Biochemist: Which surface of the target does this binder cover? The target is dihydrofolate reductase from Mycoplasmatota, and the design is a 71-residue minibinder.

Target sequence: MISIIVAISQNGVIGKGKELPWNYPEDLRYFKQVTSYHTVVMGRTTFEGIVSRLHQPLPNRHNVVVSKNPNWHYPNVTVVHDYQKFLKTPHPDEVFIIGGRNIYQEALPFAKRLYITHIHRHYEGDIYFPEVDFSQFRLIKETFCDEISFCVYERIDSN

Starting binder: MDYDRVRKLAQAAAEARRRGDREAFERAMRELREAVARVEDEEIRRSLQYLLEKGGDPGDVLLYLALYGPD

Computed backbone of the complex, before any changes:
Amino acid sequence: MISIIVAISQNGVIGKGKELPWNYPEDLRYFKQVTSYHTVVMGRTTFEGIVSRLHQPLPNRHNVVVSKNPNWHYPNVTVVHDYQKFLKTPHPDEVFIIGGRNIYQEALPFAKRLYITHIHRHYEGDIYFPEVDFSQFRLIKETFCDEISFCVYERIDSN
Amino acid sequence: MDYDRVRKLAQAAAEARRRGDREAFERAMRELREAVARVEDEEIRRSLQYLLEKGGDPGDVLLYLALYGPD
């Protein structure tokens, strides 16, 4: 099952350069709780941003990096060169798409669940989440925590 | 303000937990809480204290500093 997990500001921002423009430790803890011991999928730029500061892949998760460069490698990380083929492959375990923008955009048609942290504040940034047709999803869970809301949306199955 | 000490203590605590060394873990966590309490930036200090209180996981401190901390 393909899932997306993302935090989005009121004005649609998901990043500023290589950083997040906000500081919500509650969202960090939520991200860890949801994704730990699962597969996480990200673009090369997102992965390199994480490693440059953490000095390792995300711990306690199977890290998958999307890169068309056949020579890109990192220890203990799975590389996907054909992202569309990956998305079309059946995944019996839940796989979390964690960014960036282009990786989210390609995954959206395949996503069964959207784990969206809605940040109820405006933030300046230069990376925006792609448009979502929310009429294709239903809200199945919502948790409020101060100025953020943790929402889980599930795709409405046509069959 | 020296976030390197906070990182080193969190790394030591994580390693001690990974190898099952309970006494080393408890000592590193105590020192980590003390180092966090001395963080001058109020927002960072409160965030790190929140993470340690809620989960007690030194890995959360390392990830927080990687995502939100100063370079």
């Amino acid at each position: 099952m393909i899932s997306i997990i993302v935090a989005i500001s009121q004005n649609g921002v998901i990043g500023k350069g290589k950083e997040l423009p906000w500081n919500y430790p509650e969202d960090l803890r939520y991200f860890k709780q949801v994704t730990s011991y699962h597969t996480v999928v990200m673009g090369r730029t997102t992965f390199e941003g994480i490693v440059s500061r953490l000095h390792q892949p995300l711990p306690n998760r199977h890290n998958v990096v999307v890169s068309k460069n056949p020579n890109w490698h990192y220890p203990n990380v799975t590389v996907v060169h054909d992202y569309q083929k990956f998305l079309k492959t059946p995944h019996p375990d839940e796989v979390f798409i964690i960014g960036g923008r282009n990786i989210y955009q390609e995954a959206l048609p395949f996503a069964k669940r959207l784990y969206i942290t809605h940040i109820h504040r405006h933030y300046e940034g230069d990376i925006y989440f792609p448009e979502v047709d929310f009429s294709q999803f239903r809200l199945i869970k919502e948790t409020f925590c101060d100025e953020i809301s943790f929402c889980v949306y599930e795709r409405i199955d046509s069959n | 303000m020296d976030y390197d000490r906070v990182r080193k203590l969190a790394q030591a605590a994580a390693e001690a937990r990974r190898r099952g060394d309970r006494e080393a873990f408890e000592r590193a966590m105590r020192e980590l809480r003390e180092a966090v309490a001395r963080v001058e930036d109020e927002e960072i200090r409160r965030s790190l204290q929140y993470l340690l209180e809620k989960g007690g996981d030194p890995g959360d401190v390392l990830l927080y500093l990687a995502l939100y901390g100063p370079d």

Structural biologist: It covers the target's helix from Pro25 to Lys32, the loop before it, and Arg53 and Leu54, mainly using its own third and fourth helices. Every structure and outcome we discuss is computed, and none is measured.

Biochemist: Trial 1 mutates the binder with Leu51Phe + Val61Leu + Leu63Met. What happens?

Structural biologist: Leu51 rests on target Pro25 and Leu28, Leu63 also meets Leu28, and Val61 has no steady partner. Predicted binding is much weaker. No reliable pose emerges, and the blame cannot be assigned to one mutation.

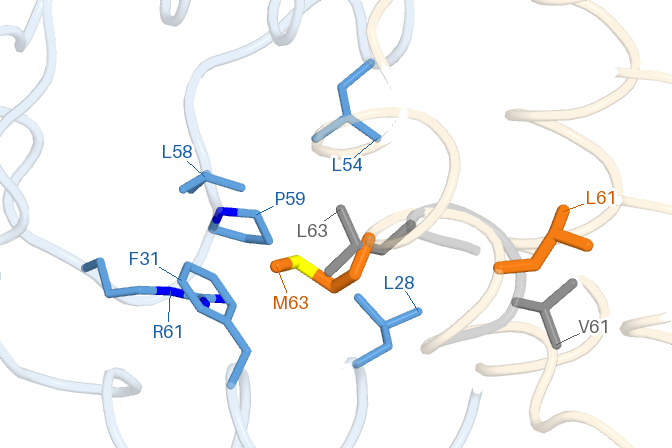
Leu63Met and Val61Leu near target Leu28, Phe31 and Leu58, with old side chains gray, new ones orange and target residues blue. Each close-up shows one of several predicted models, with close polar atoms joined by dashes; the discussion ignores those that don't recur across predictions.

Biochemist: What about Leu63Val alone, in trial 2?

Structural biologist: This shortens the fourth-helix side chain touching target Leu28. Predicted affinity falls. The binder's placement becomes uncertain, suggesting that this sequence relies on leucine's reach.

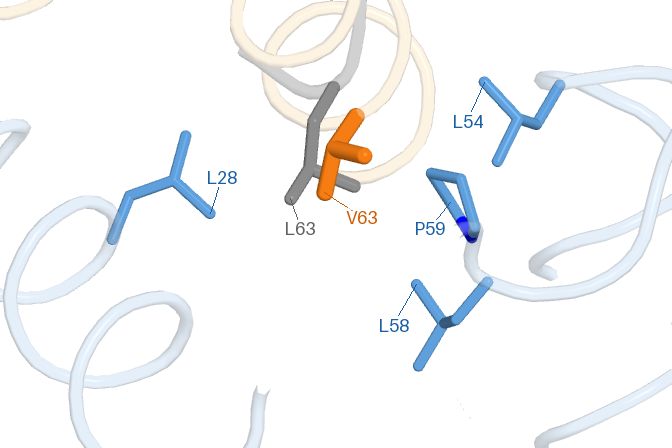
Leu63Val near target Leu28, Leu54 and Leu58.

Biochemist: Trial 3 is Ser47Leu + Leu65Gly.

Structural biologist: Ser47 lies against target Pro25, and Leu65's backbone hydrogen-bonds to target Arg53. The pair is predicted to impair binding severely, leaving no dependable pose. Leucine might crowd the proline, or glycine might loosen the helix.

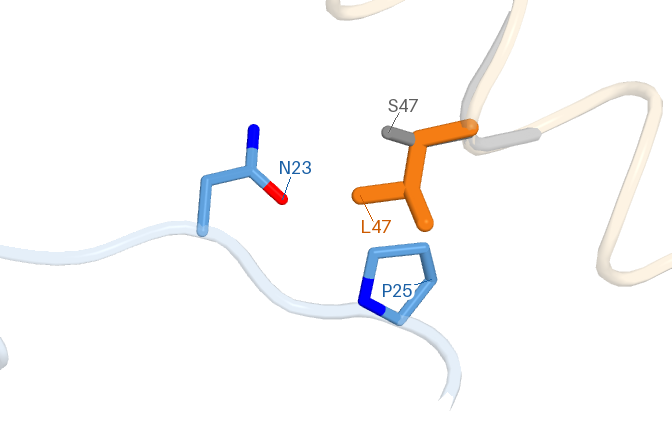
Ser47Leu laid onto the earlier pose, by target Asn23 and Pro25.

Biochemist: And trial 4, Glu43Asp + Ser47Gly + Asp71Glu?

Structural biologist: Glu43 touches target Asn23, Ser47 touches Pro25, and Asp71 forms a salt bridge with target Arg53 while sitting near the like-charged Glu19. Predicted binding is reduced. The complex is too uncertain for contacts to explain why.

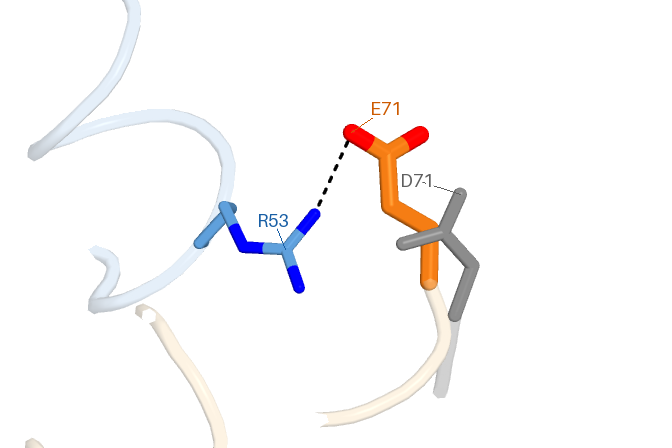
Asp71Glu beside target Arg53.

Biochemist: Trial 5 combines Leu63Ser + Asp71Val.

Structural biologist: These replace a hydrophobic contact with target Leu28 and the salt bridge to Arg53. Predicted binding is weaker, with no trustworthy pose. Either change in chemistry could be responsible.

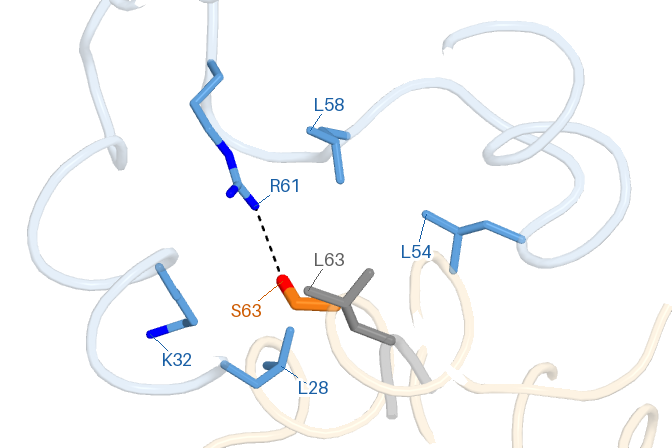
Leu63Ser near target Leu28, Lys32 and Leu58.

Biochemist: How does Leu67Phe + Tyr68Leu fare in trial 6?

Structural biologist: In the fourth helix, Leu67 touches target Leu28, while Tyr68 lies against target Leu20, Trp22, Asn23 and Leu28. Predicted affinity rises sharply, and this becomes the parent sequence, on which subsequent mutations are made. Phe67 reaches target Leu28, Phe31 and Ile50, and Leu68's backbone bonds to Arg53. Binder Arg7 gains target Leu54 and His55, while binder Leu63 leaves Leu28, and Gly69 and Asp71 release Arg53. The ring probably fills a hydrophobic pocket, and removing tyrosine may let the binder resettle, but their contributions cannot be separated.

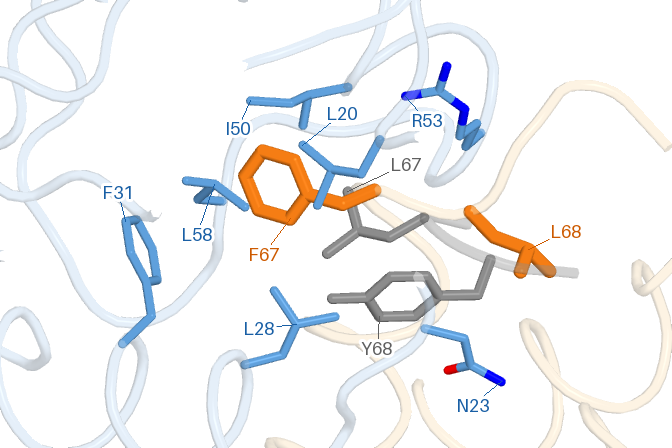
Leu67Phe and Tyr68Leu among target Leu28, Phe31, Ile50 and Arg53.

Biochemist: Trial 7 puts Leu51Glu into that parent sequence.

Structural biologist: Leu51, in the third helix, now lies against target Pro25 and Arg29. The mutation is predicted to weaken binding greatly. Glu51 forms a salt bridge with Arg29, but loses Pro25, and binder Asp60 loses its own bridge to Arg29. Swapping one charge pair for another apparently cannot repay the lost hydrophobic contact.

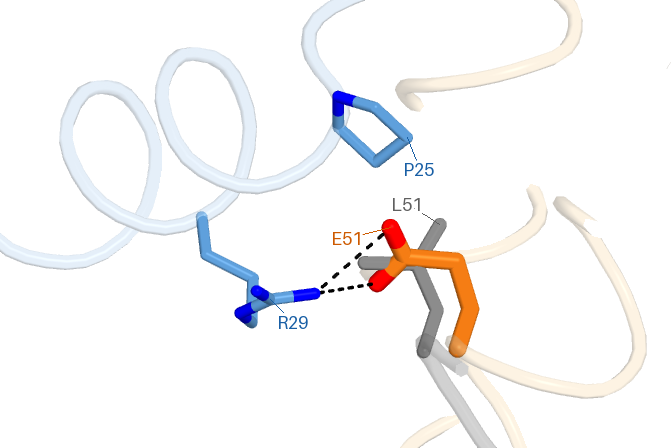
Leu51Glu beside target Pro25 and Arg29.

Biochemist: What of trial 8, Gln11Asn + Leu62Phe + Phe67Leu?

Structural biologist: Gln11 hydrogen-bonds to target Gln56 and the Leu54 backbone, Leu62 touches Leu54, and Phe67 occupies the pocket. Predicted binding is far weaker, and no pose is reliable. Losing the pocket's ring is a plausible cause, though not isolated here.

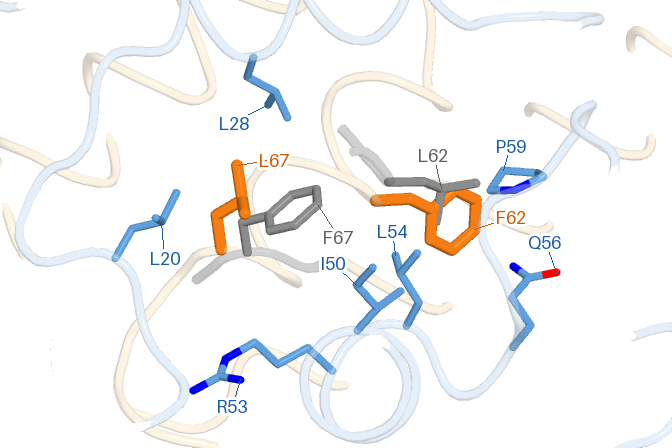
Phe67Leu and Leu62Phe near target Leu28, Ile50 and Leu54.

Biochemist: Trial 9 applies Leu63Val to the current parent sequence.

Structural biologist: Here Leu63 contacts target Phe31, Lys32 and Leu58. Predicted affinity falls steeply. The binder has no settled placement, so perhaps this arrangement also needs the longer side chain.

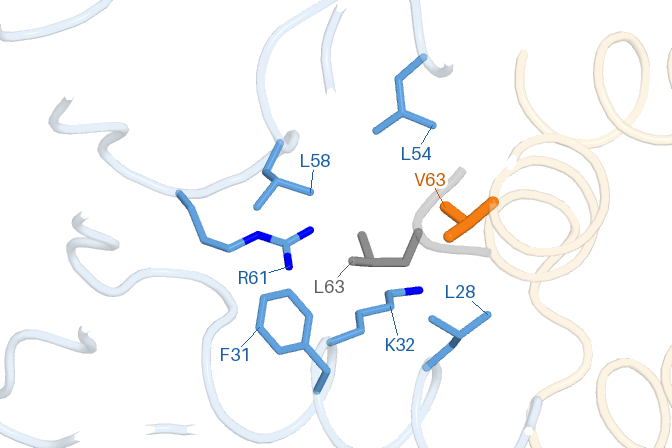
Leu63Val near target Phe31, Lys32 and Leu58.

Biochemist: Trial 10 brings Lys54Gln + Leu65Ala + Phe67Trp.

Structural biologist: Binder Lys54 leans on target Arg29, Leu65 grazes target Arg53 and Leu54, and Phe67 meets Leu28, Phe31 and Ile50. Predicted binding is greatly reduced, without a credible pose. Tryptophan may be too large for the pocket, although the other mutations could matter too.

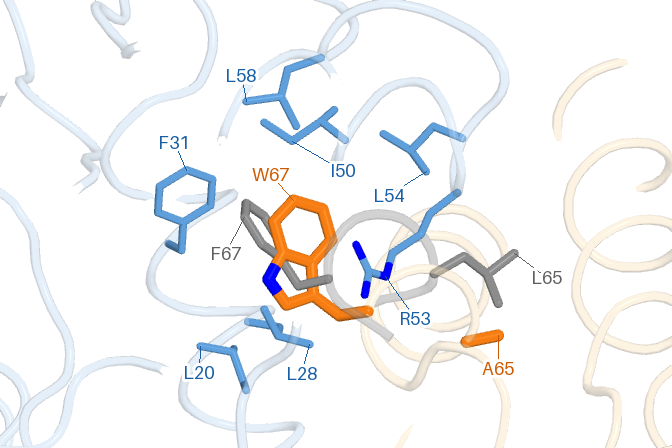
Phe67Trp and Leu65Ala near target Phe31, Ile50 and Arg53.

Biochemist: And Gly59Asp + Leu68Ala + Asp71Arg, in trial 11?

Structural biologist: Gly59 only brushes target Lys32, Leu68's backbone bonds to target Arg53, and Asp71 now lacks a steady partner. Together they are predicted to improve binding, giving a new parent sequence. Asp59 hydrogen-bonds to target Asn60, Arg71 touches target Glu19, and Ala68 makes little contact as Phe67's backbone takes over the Arg53 bond. The added polar contacts may help, but no mutation earns individual credit.

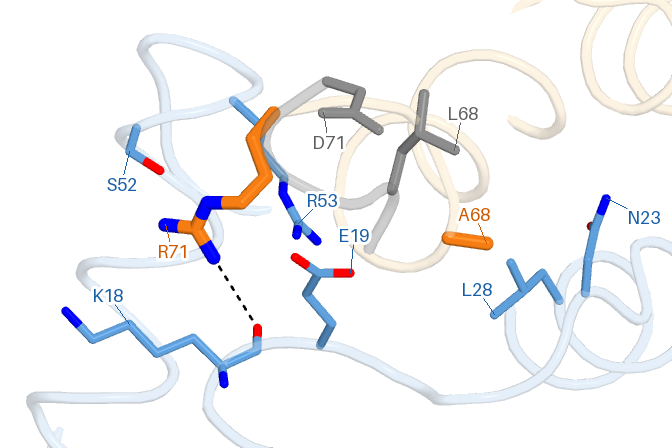
Asp71Arg and Leu68Ala near target Glu19, Leu28 and Arg53, with the old binder laid onto the new pose.

Biochemist: Trial 12 is Arg7Gln + Asp57Trp.

Structural biologist: Arg7, in the first helix, lies along target Leu54 and hydrogen-bonds to His55; Asp57, in a loop, pairs with target Lys32. Predicted binding is much weaker. Gln7 bonds to the Leu54 backbone, which binder Gln11 releases, and Trp57 scarcely reaches Lys32. Losing the salt bridge, the His55 contact or both probably accounts for it.

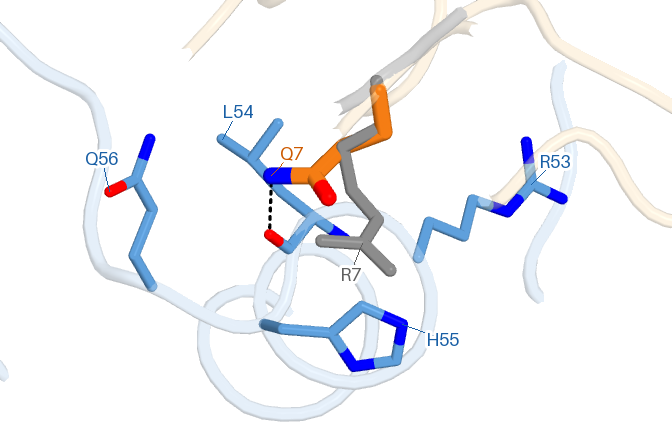
Arg7Gln beside target Leu54, His55 and Gln56.

Biochemist: What does Leu63Tyr do in trial 13?

Structural biologist: Leu63 currently touches target Phe31, Lys32 and Arg61. Tyrosine is predicted to impair binding. It keeps those partners, adds target Leu58 and Pro59, and hydrogen-bonds to Arg61 and the Pro59 backbone, so the contacts do not explain the result.

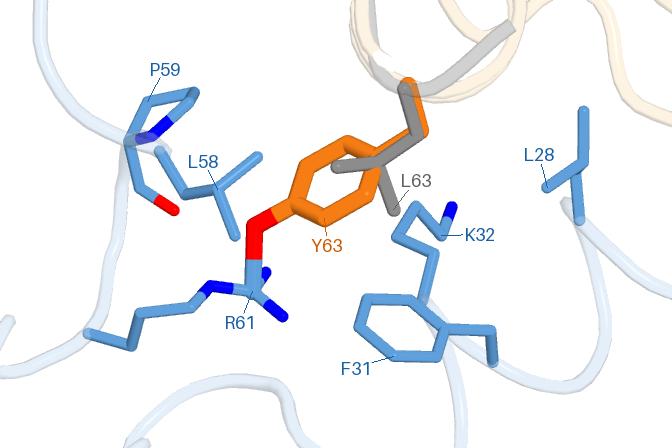
Leu63Tyr among target Phe31, Pro59 and Arg61.

Biochemist: And Asp60Trp, in trial 14?

Structural biologist: Asp60 forms salt bridges with target Arg29 and Lys32. Predicted affinity falls a long way. Tryptophan touches both but cannot pair with their charges, which likely matters. Binder Glu43 and Phe67 also lose hydrogen bonds, and Tyr64 leaves target Pro25.

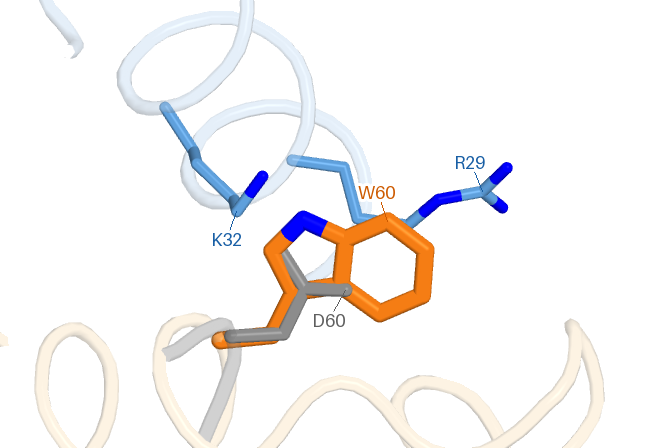
Asp60Trp beside target Arg29 and Lys32.

Biochemist: Trial 15 pairs Arg18Ala + Asp59Leu.

Structural biologist: Arg18 skims target Asn60, to which Asp59 hydrogen-bonds. Predicted binding is sharply reduced. Ala18 has no steady contact, Leu59 rests on target Pro59 instead, and binder Tyr64 leaves Pro25. The Asn60 bond may be valuable, though removing the arginine could contribute.

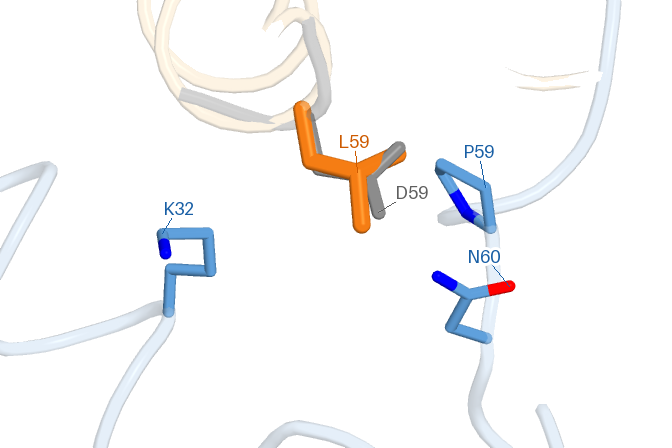
Asp59Leu near target Lys32, Pro59 and Asn60.

Biochemist: How about trial 16, Arg7Lys + Leu51Val + Gly69Thr?

Structural biologist: Arg7 contacts target Leu54 and His55, Leu51 spans target Pro25 and Arg29, and Gly69 hardly meets Arg53. The set is predicted to weaken binding. Lys7 keeps the His55 hydrogen bond but no longer lies against that residue, Val51 loses Pro25, and Thr69 replaces Phe67 in the backbone bond to Arg53. The shorter side chains at 7 and 51 may cover the target less well.

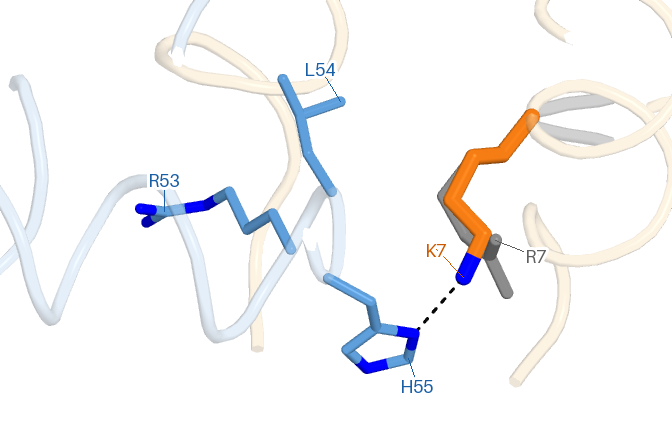
Arg7Lys beside target Arg53, Leu54 and His55.

Biochemist: Trial 17 applies Leu63Val to the current parent sequence.

Structural biologist: Leu63 sits against target Phe31, Lys32 and Arg61. Predicted binding is stronger, and valine joins the parent sequence. Val63 contacts target Leu28, Phe31 and Lys32, the Arg53 backbone bond passes from binder Phe67 to Gly69, and Arg71 reaches target Lys18. The same mutation hurts in trials 2 and 9, so the changes at 59, 68 and 71 presumably seat the helix in a way that suits valine.

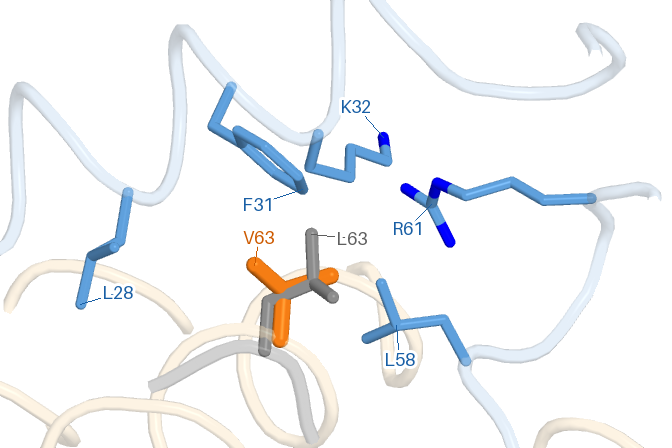
Leu63Val near target Leu28, Phe31 and Lys32.

Biochemist: Trial 18 is Asp57Gln + Ala66Lys + Ala68Glu.

Structural biologist: Asp57 pairs with target Lys32, Ala66 nestles against target Ile50 and Leu54, and Ala68 grazes Leu28. Predicted affinity falls greatly, and no convincing pose remains. Long charged side chains probably suit those hydrophobic surroundings poorly, and glutamine cannot form the salt bridge.

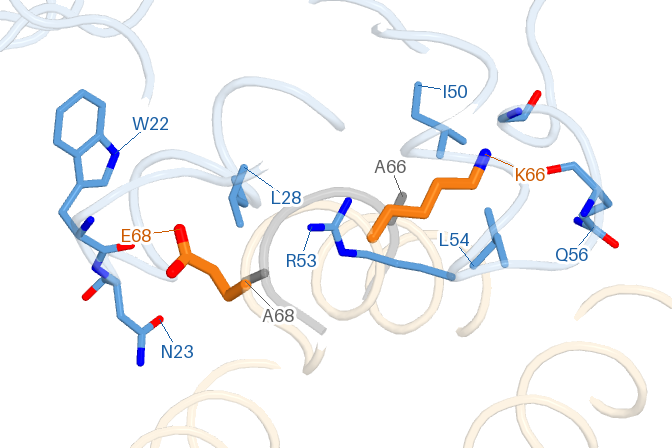
Ala66Lys and Ala68Glu laid onto the earlier pose, near target Leu28, Ile50 and Leu54.

Biochemist: And trial 19, Leu51Val + Leu65Tyr?

Structural biologist: Leu51 covers target Pro25 and Arg29, while Leu65 lightly touches target Arg53 and Leu54. These are predicted to impair binding severely. Without a reliable pose, lost reach at 51 and crowding at 65 are only possibilities.

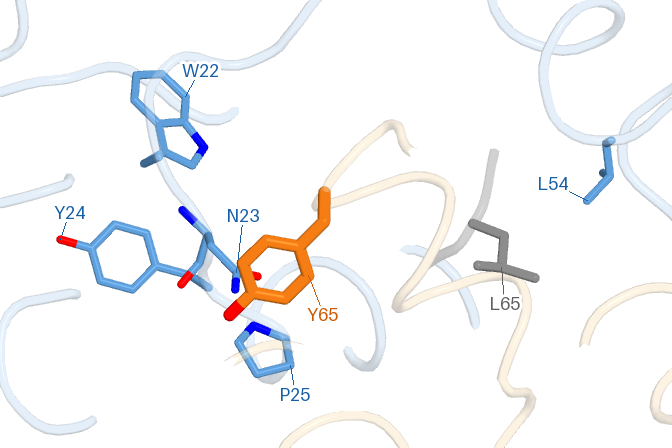
Leu65Tyr laid onto the earlier pose, with target Trp22, Asn23 and Leu54.

Biochemist: Which design is best overall?

Structural biologist: The one from trial 17: MDYDRVRKLAQAAAEARRRGDREAFERAMRELREAVARVEDEEIRRSLQYLLEKGGDPDDVLVYLAFAGPR

It carries Gly59Asp + Leu63Val + Leu67Phe + Tyr68Ala + Asp71Arg. Its predicted binding is much stronger than the starting design's, and its interface is modelled with confidence.

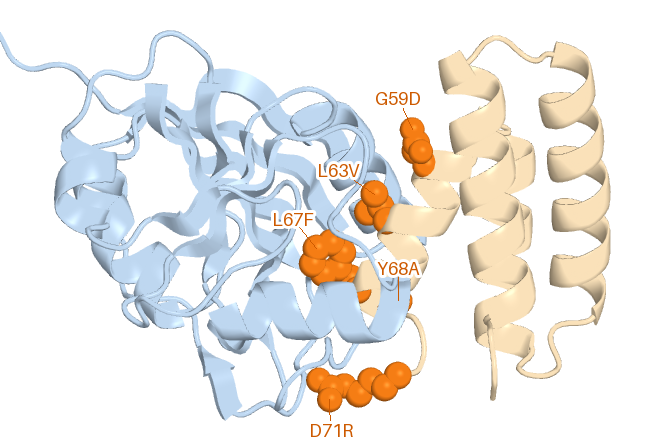
The final complex, with the target pale blue, the binder pale orange and side chains that differ from the start as orange spheres.

Biochemist: So what does this target want from a binder?

Structural biologist: The predictions favor a hydrophobic centre on the fourth helix: Phe67 against target Leu28, Phe31, Ile50 and Leu58, flanked by small residues at 66 and 68, with Tyr64 on target Asn23, Pro25 and Leu28. Position 63 favors an aliphatic side chain, leucine or valine depending on the surrounding sequence.

Around that centre, they favor Leu51 across target Pro25 and Arg29, acidic residues at 57 and 60 facing the target's Arg29 and Lys32 patch, and Asp59 bonding to target Asn60. Binder Arg7 and Gln11 supply long polar side chains for target Leu54 through Gln56.

They disfavor glutamate at 51, tryptophan at 60 and tyrosine at 63. Less certainly, since these come with other mutations, they disfavor charges at 66 and 68 and a smaller or larger residue at 67. An extra hydrogen bond or salt bridge does not by itself mean stronger predicted binding.